# Side-chain swaps in an antibody Fv directed at a bacterial DUF302 protein

The target was a bacterial DUF302 domain-containing protein: MKCGLKKKVTLPFAQSIANIKKELSNEGFLVLTEFNMRAILKDALGVEFESYILLGVLNPAFTHRILISQKEAGIFLPIQIAIYEEFGEIWVCSELASDSMGGAENPQLADIAAEMDISIGRAMERV

The starting Fv, numbered sequentially along each chain, was: VH: EVKLEESGGGLVQPGGSMKLSCVASGFAFSDKEMNWVRQSPEKGLDWVAEIDAELDNYVTHYAESVKGRFTISRDDSKNSVYLQMNNLRPEDTGIYYCTPDATGLKYWGQGTLVTVSA VL: DVVMTQTPLSLPVSLGDQASISCRSSQSLNKYGGEEYLHWFLQKPGQSPKLLIYKVSNRLSGVPERFSGSGSGTDFTLKISRVEAEDLGVYFCSQTTLVPPTFGGGTKLEIK

A model of the two together, with the target as the first chain:
């Protein structure tokens, strides 16, 4: 299984997180959740892990349109974006709304998901 | 290139105190957890303490043998990590190394010798 | 804490011999799956430890091909196919999979 968009970034880890948050904000996304997976795994299991931050992001305007179109689609929000280190390289990996909400059963929801994907894509291009 | 330089070691009597320093360069210091590891002829290499990165809220952990006596700290603006050692015992004698990033232990400095002797 | 047990404690060899050093962990280093952070170091007199092999089998850049690492779970091995004089010293294994990092007691590779 592949994430929807994946990009290698060149800034140091903490700066990369700040940068993706800034670019998401420029596209109207709020960061609602932030999980430090390295810290969670160390605390829960006593294992070391490379740096890993999982962001849950949500654009209110898109969310309102999604929930009006199909209320149960809220289970696919917020959109997850992972920032992680692997062998000294730093990656940003985003899911796409169309992967969960782009099904043919609700064309209106699929269109909204496609628009949201374009917005996420613009943020990803700038990091 | 990563460089690590430990300092502050020397001779101290049992019950005494000492503060070690380590200055690092060549990597994004504030992104990395920092560790103190010591080496003695009796016990070989043993981990002493860690302090996590800023993103991990600077959480500290200590080996049971030093808990309550040693304090690890860092100053990211100076690319430095410190080890305050109190109530020193002869078994604390050894060469003390600072090392970044516990997942690999790739980089080691030259170490600083601590001798605890009456 | 994970106890790392190295054998033998001393390994006398002739130059050109194959050498094999064992490292055992008290807990599986793949307990939760994923990568095993088991490393091998060489320490020469008066020097700090030098990383040779990281994550079981990966040679650090500049380490000769005669060094190889293998193993999984609780049992790990470092092999030197043809010992050279520059290989003499004390070898340590270390695990950084589980907190805290722990080290083997060392194996001295020395001339017979």
């Amino acid at each position: 299984m592949k994430c929807g968009l994946k990009k290698k970034v060149t800034l140091p880890f903490a700066q990369s997180i700040a940068n993706i948050k800034k670019e998401l904000s420029n596209e109207g996304f709020l960061v609602l959740t932030e999980f430090n997976m390295r810290a969670i795994l160390k605390d829960a299991l006593g294992v070391e892990f490379e740096s890993y931050i999982l962001l849950g992001v949500l654009n209110p305007a898109f969310t309102h349109r999604i929930l009006i179109s199909q209320k149960e689609a809220g289970i696919f929000l917020p959109i997850q974006i992972a920032i992680y280190e692997e062998f000294g390289e730093i990656w940003v990996c985003s899911e796409l709304a169309s992967d969960s909400m782009g099904g043919a059963e609700n064309p209106q929801l699929a269109d909204i998901a496609a628009e949201m994907d374009i917005s996420i894509g613009r943020a990803m291009e700038r990091v | 290139e990563v460089k690590l330089e430990e300092s502050g070691g020397g001779l101290v009597q049992p019950g005494g105190s000492m503060k070690l320093s380590c200055v690092a360069s060549g990597f994004a210091f504030s992104d990395k957890e920092m560790n103190w590891v010591r080496q003695s002829p009796e016990k070989g290499l043993d981990w002493v303490a860690e302090i996590d990165a800023e993103l991990d809220n600077y959480v500290t952990h200590y080996a049971e043998s030093v808990k309550g006596r040693f304090t690890i700290s860092r100053d990211d603006s100076k690319n430095s990590v410190y080890l305050q050692m109190n109530n020193l015992r002869p078994e604390d004698t050894g060469i003390y190394y600072c090392t970044p990033d516990a997942t690999g232990l790739k980089y080691w400095g030259q170490g600083t010798l601590v001798t605890v002797s009456a | 804490d994970v106890v790392m047990t190295q054998t033998p404690l001393s390994l006398p060899v002739s130059l050109g011999d194959q050498a094999s050093i064992s490292c055992r962990s008290s807990q599986s280093l793949n307990k939760y799956g994923g990568e095993e952070y088991l490393h091998w170091f060489l320490q020469k007199p008066g020097q700090s430890p030098k990383l040779l092999i990281y994550k079981v089998s990966n040679r650090l850049s500049g380490v000769p091909e005669r060094f190889s690492g293998s193993g999984s779970g609780t049992d790990f091995t470092l092999k030197i196919s043809r010992v050279e004089a520059e290989d003499l010293g004390v070898y340590f294994c270390s695990q950084t999979t589980l907190v805290p990092p722990t080290f083997g007691g060392g194996t001295k590779l020395e001339i017979k």

All structures and binding outcomes here are predictions, with no experimental measurement behind them.

1. With heavy Leu55 swapped to Val and light Tyr37 to Arg, predicted binding improved. The starting Fv had no reliable placement on the target, whereas this variant did. Val55, in CDR-H2, rested against target Phe13 and Ile53 and made a backbone hydrogen bond to target Asn36. Arg37, in CDR-L1, hydrogen-bonded to the backbone of target Glu48. Neither swap could be credited alone, and the pair became the parent sequence.

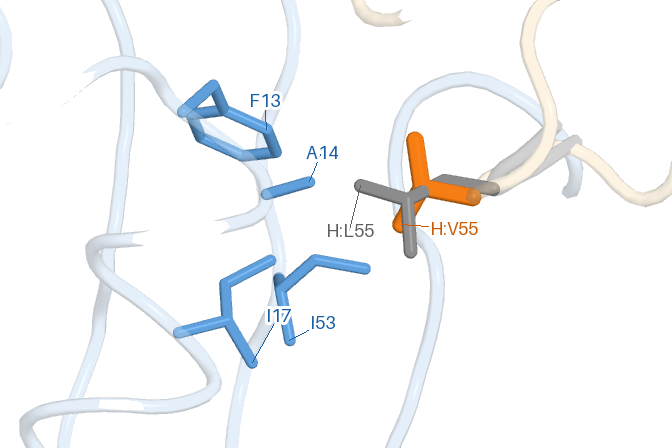
Heavy Leu55 to Val beside target Phe13, Ala14, Ile17 and Ile53, with the old side chain gray, the new one orange and target residues blue. Each close-up shows one of several predicted models, with close polar atoms joined by dashes; the text goes by what most predictions agree on, which may be fewer bonds.

2. Per the model, heavy Thr103 to Phe with light Tyr32 to Gln probably lowered affinity. Thr103, in CDR-H3, had only grazed target Glu48 and Phe49, while Tyr32, in CDR-L1, had lain against target Leu45 and Val47. The variant could no longer be placed reliably and was dropped. Either the added bulk or the loss of an aromatic ring from a hydrophobic patch may have been responsible.

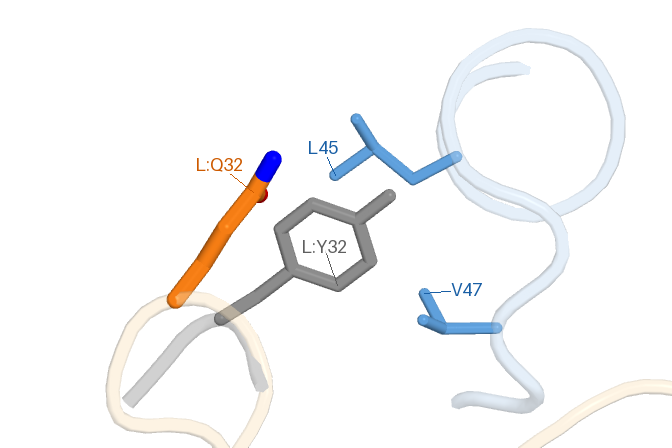
Light Tyr32 to Gln, with target Leu45 and Val47.

3. Heavy Glu33 to Gln strengthened computed binding. This CDR-H1 glutamate had formed a salt bridge with target Arg38 but also sat near the like-charged target Glu48. Glutamine, similar in size but neutral, merely brushed Arg38. Relief from repulsion apparently outweighed the lost bridge, and Gln33 joined the parent sequence.

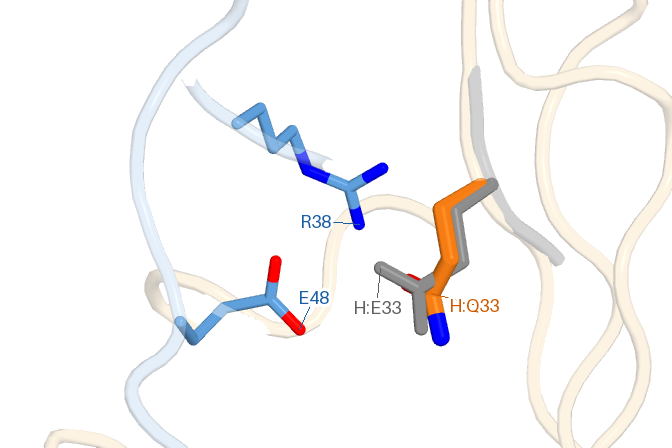
Heavy Glu33 to Gln, with target Arg38 and Glu48.

4. For the heavy Glu54 to Lys variant, the modelled interface bound about as well as before. Neither side chain at this CDR-H2 position made lasting contact with the target, which probably explains why even a charge reversal mattered so little. Glu54 stayed.

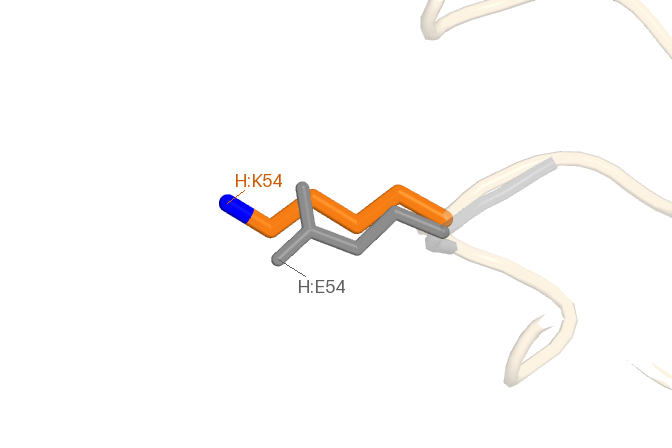
Heavy Glu54 to Lys, with no target residue near enough to draw.

5. The next variant combined heavy Asp52 to Glu with light Glu35 to Asp, Thr97 to Lys and Leu98 to Phe; predicted binding rose. In CDR-H2, Glu52 kept the salt bridges to target Arg38 and Lys42, though it came near target Glu48. In CDR-L3, Lys97 preserved a backbone-to-backbone hydrogen bond with Glu48 and added packing on target Val47. Phe98 also settled on Val47, which leucine had hardly reached. Light position 35 remained out of contact, and heavy Gln33 gained a hydrogen bond to Glu48. Fuller coverage of Val47 may have helped, although no swap was isolated. All four entered the parent sequence.

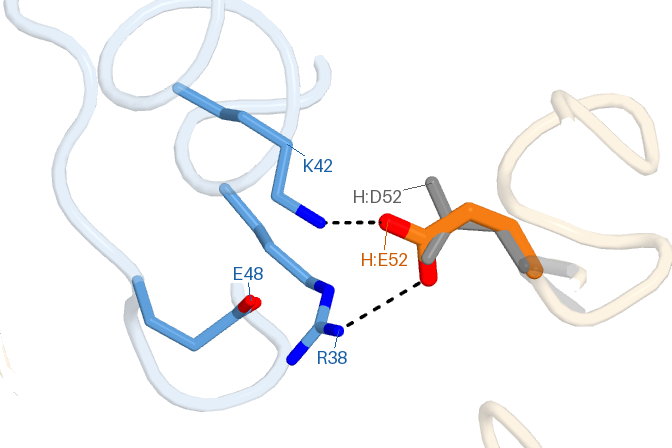
Heavy Asp52 to Glu, with target Arg38, Lys42 and Glu48.

6. Once heavy Gln33 to Ala and Thr103 to His were introduced, the Fv was predicted to bind more weakly. Alanine could not hydrogen-bond to target Glu48, and histidine lost the packing that Thr103 by now made on target Phe49 and Glu50. Heavy Ala102 and light Arg37 also let go of Glu48, while heavy Asp101 gained a bridge to target Arg38 but approached Glu48's negative charge. This stretch of the target appeared less well held, and the swaps were discarded.

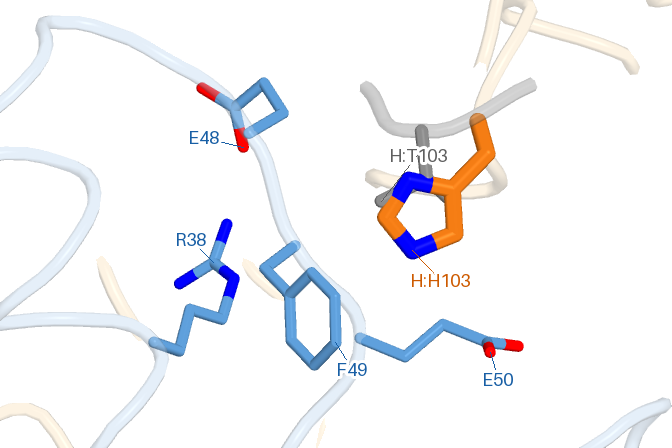
Heavy Thr103 to His, with target Arg38, Glu48, Phe49 and Glu50.

7. With heavy Glu52 to Ala, computed binding suffered greatly. The salt bridges to target Arg38 and Lys42 disappeared, and heavy Gln33 shifted its hydrogen bond from target Glu48 to Lys42. The carboxylate's attraction to this basic pair seemed to far outweigh its repulsion from Glu48, so Glu52 remained.

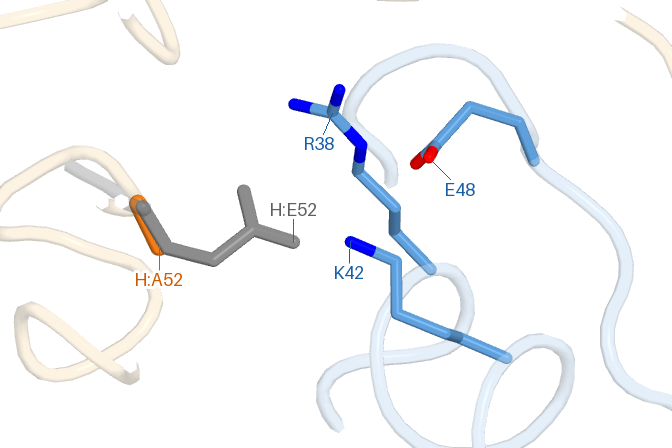
Heavy Glu52 to Ala, with target Arg38, Lys42 and Glu48.

8. According to the model, heavy Gln33 to Ser, Val55 to Ile, Leu105 to Phe and Lys106 to Arg together probably reduced affinity. Ile55 reproduced valine's contacts, and CDR-H3 positions 105 and 106 stayed clear of the target. Ser33 lacked the hydrogen bond to target Glu48, which also lost its contacts with heavy Ala102 and light Arg37 and Val99. New salt bridges, from heavy Glu50 to target Arg38 and light Arg37 to target Glu50, apparently did not compensate. The parent sequence stood.

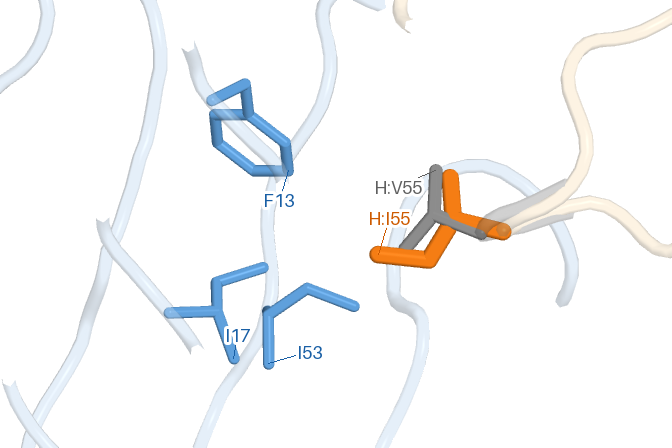
Heavy Val55 to Ile, with target Phe13, Ile17 and Ile53.

9. Heavy Gln33 to Glu with light Lys97 to Thr sharply weakened predicted binding. Glu33 bridged target Arg38 and Lys42 but replaced a hydrogen bond to target Glu48 with like-charge repulsion. Thr97 kept the backbone bond to Glu48 and lost the packing on target Val47. The result agreed with variant 3 in disfavouring an acid at heavy 33, though the light swap may have contributed. Neither was kept.

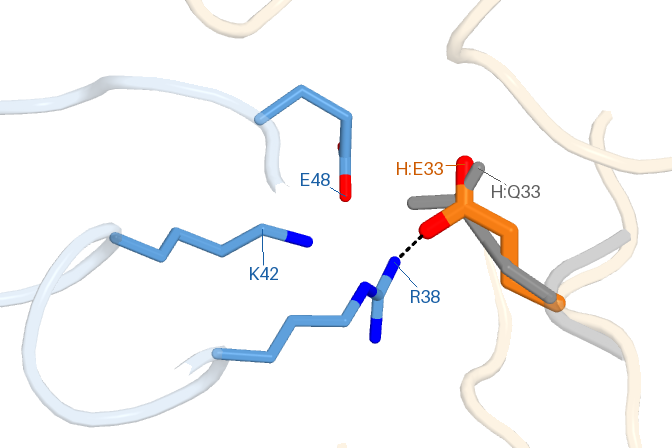
Heavy Gln33 to Glu, with target Arg38, Lys42 and Glu48.

10. For the variant carrying heavy Glu52 to Asp, Val55 to His and Asp56 to Glu, plus light Lys97 to Asn, the modelled interface bound far worse. The exchanged acids retained their target contacts, apart from Asp52 no longer lying near Glu48. His55 still met target Phe13 but traded Ile53 and the backbone bond to Asn36 for Ile17 and a hydrogen bond to Ser51. Asn97 gave up target Val47, and heavy Gln33 lost its bond to Glu48. Polar groups at two hydrophobic patches were plausible causes, and the variant was set aside.

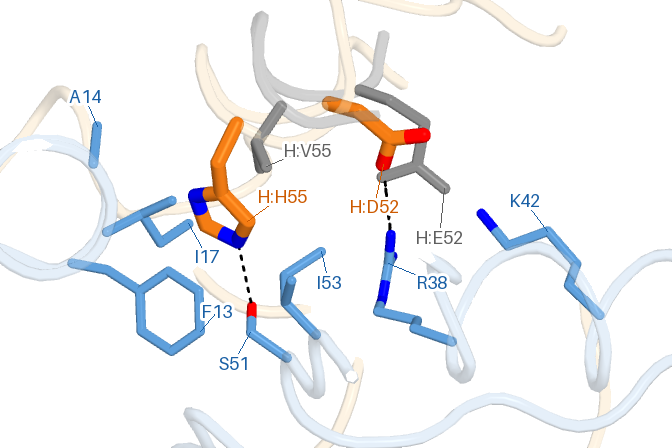
Heavy Val55 to His and Glu52 to Asp, with target Phe13, Ile17, Arg38, Lys42, Ser51 and Ile53.

11. Heavy Gln33 to Glu was tried with light Tyr32 to Phe, Arg37 to Lys and Thr96 to Val; binding dropped steeply in the model. Phe32 kept the packing on target Leu45 and Val47, and Val96, like threonine, only skimmed target Glu48. Lys37 lost the bond to the Glu48 backbone, and heavy Ala102 lost its packing there. Glu33 regained its salt bridges but again faced Glu48's charge, a likely though unisolated cause. None was carried forward.

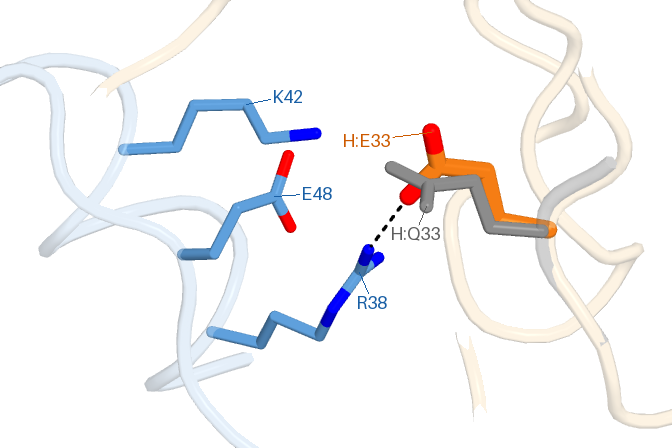
Heavy Gln33 to Glu, beside target Arg38, Lys42 and Glu48.

12. Once heavy Glu52 was swapped to Gln, the Fv became a weaker binder in the prediction. The amide made only glancing contact with target Arg38 and Lys42, and heavy Gln33 turned from target Glu48 to Arg38. Since glutamine nearly matches glutamate in shape, the charge appeared to be what counted. Glu52 was retained.

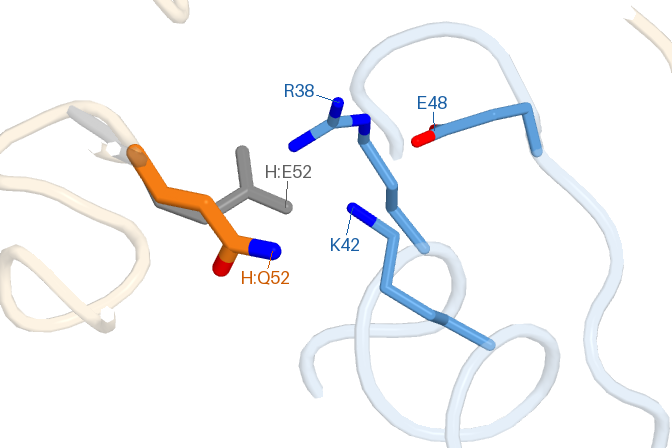
Heavy Glu52 to Gln, with target Arg38, Lys42 and Glu48.

13. With heavy Val55 to Leu and Asp56 to His, modelled binding suffered badly. Leu55 added target Ile17 to its packing but lost the backbone bond to target Asn36. His56 still hydrogen-bonded to Asn36 but lay against it and target Arg38, with no salt bridge. Heavy Gln33 released target Glu48, and light Lys97 released Val47. The larger side chains may have unsettled CDR-H2, and neither was adopted.

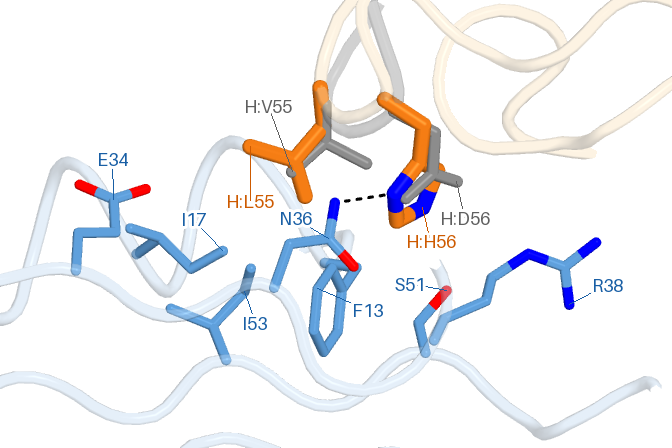
Heavy Val55 to Leu and Asp56 to His, with target Phe13, Ile17, Asn36, Arg38 and Ile53.

14. Per the model, heavy Asp56 to Ser probably left affinity about the same. Serine kept the hydrogen bond to target Asn36 but not the bridge to Arg38, and the bonds from heavy Gln33 and light Arg37 to target Glu48 lapsed. These lost contacts therefore seemed dispensable here. Asp56 stayed in the parent sequence.

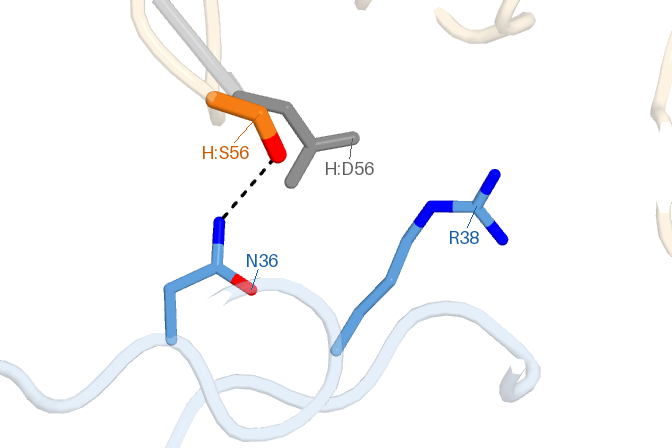
Heavy Asp56 to Ser, with target Asn36 and Arg38.

15. Heavy Glu52 to Gly weakened predicted binding. Its bridges to target Arg38 and Lys42 vanished, and heavy Gln33 left target Glu48 to hydrogen-bond with that pair. Heavy Val55 also lost target Ile53, and Asp56 its bridge to Arg38. The missing charge was again the likely cause, though the contacts did not explain why glycine cost less than alanine. The swap was dropped.

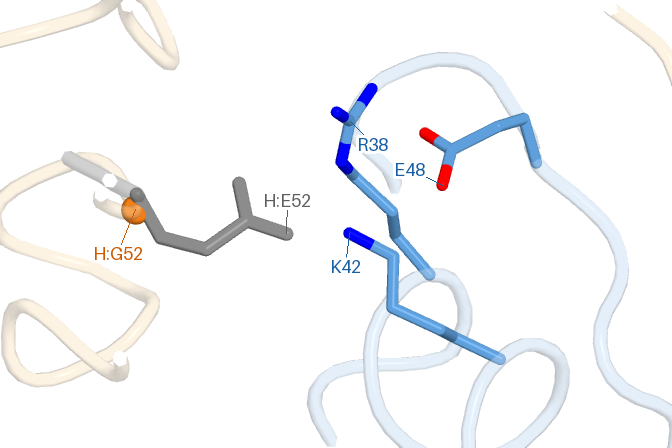
Heavy Glu52 to Gly, with target Arg38, Lys42 and Glu48.

16. For the heavy Asp56 to Thr variant, the computed interface bound much as before. Threonine held target Asn36 and lost the same contacts as serine, suggesting that a small hydrogen-bonding side chain sufficed here. The parent sequence was unchanged.

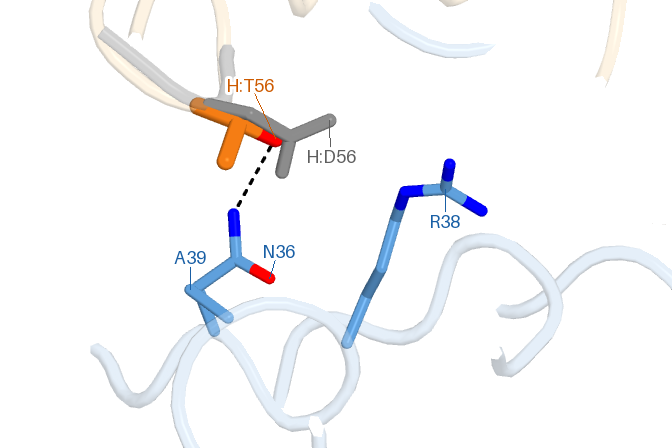
Heavy Asp56 to Thr, with target Asn36, Arg38 and Ala39.

17. Heavy Gln33 to Ser, Val55 to Leu and Lys106 to Arg were tried with light Lys97 to Thr; modelled binding fell. Ser33 lost the bond to target Glu48, and Thr97 the packing on Val47. Leu55 kept target Phe13 and the Asn36 backbone bond but exchanged Ile53 for Ala14 and Ile17. Arg106 remained out of contact, while heavy Glu50 gained a bridge to target Arg38. Several small losses may have added up, and the variant was discarded.

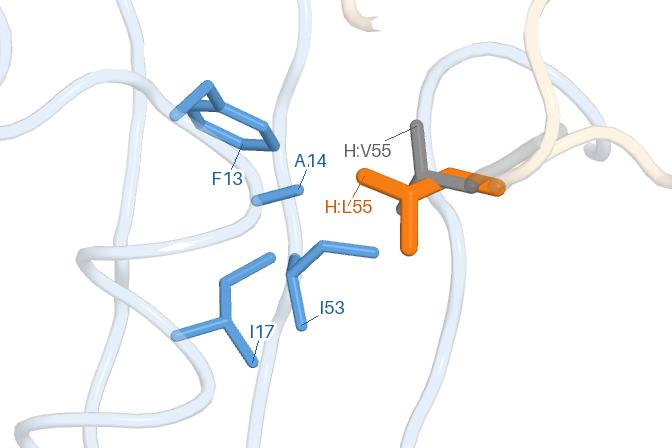
Heavy Val55 to Leu, with target Phe13, Ala14, Ile17 and Ile53.

The best design was variant 5, which had a confidently modelled interface and was predicted to bind far better than the starting Fv: VH: EVKLEESGGGLVQPGGSMKLSCVASGFAFSDKQMNWVRQSPEKGLDWVAEIEAEVDNYVTHYAESVKGRFTISRDDSKNSVYLQMNNLRPEDTGIYYCTPDATGLKYWGQGTLVTVSA VL: DVVMTQTPLSLPVSLGDQASISCRSSQSLNKYGGDERLHWFLQKPGQSPKLLIYKVSNRLSGVPERFSGSGSGTDFTLKISRVEAEDLGVYFCSQTKFVPPTFGGGTKLEIK

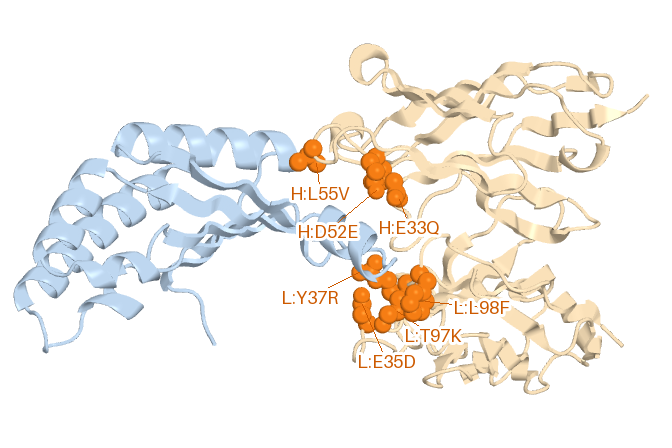
The final complex, with the target pale blue, the binder pale orange and side chains differing from the start as orange spheres.

The predictions favoured, most clearly, an acid at heavy 52 to pair with target Arg38 and Lys42, and neutral glutamine at heavy 33 beside target Glu48. Heavy 56 accepted Asp, Ser or Thr as a partner for target Asn36. On less direct evidence, they favoured compact hydrophobic Val at heavy 55 against target Phe13 and Ile53, small Thr at heavy 103 against target Phe49, and an aromatic ring at light 32 over target Leu45 and Val47. Light Lys97 and Phe98 further covered Val47, while backbone bonds from light 97 and 99 held target Glu48 and Gly46. The predictions argued against neutralising heavy 52 or placing an acid at heavy 33 and, from combined swaps only, against larger residues at heavy 55 and 103 or shorter ones at heavy 33 and light 97.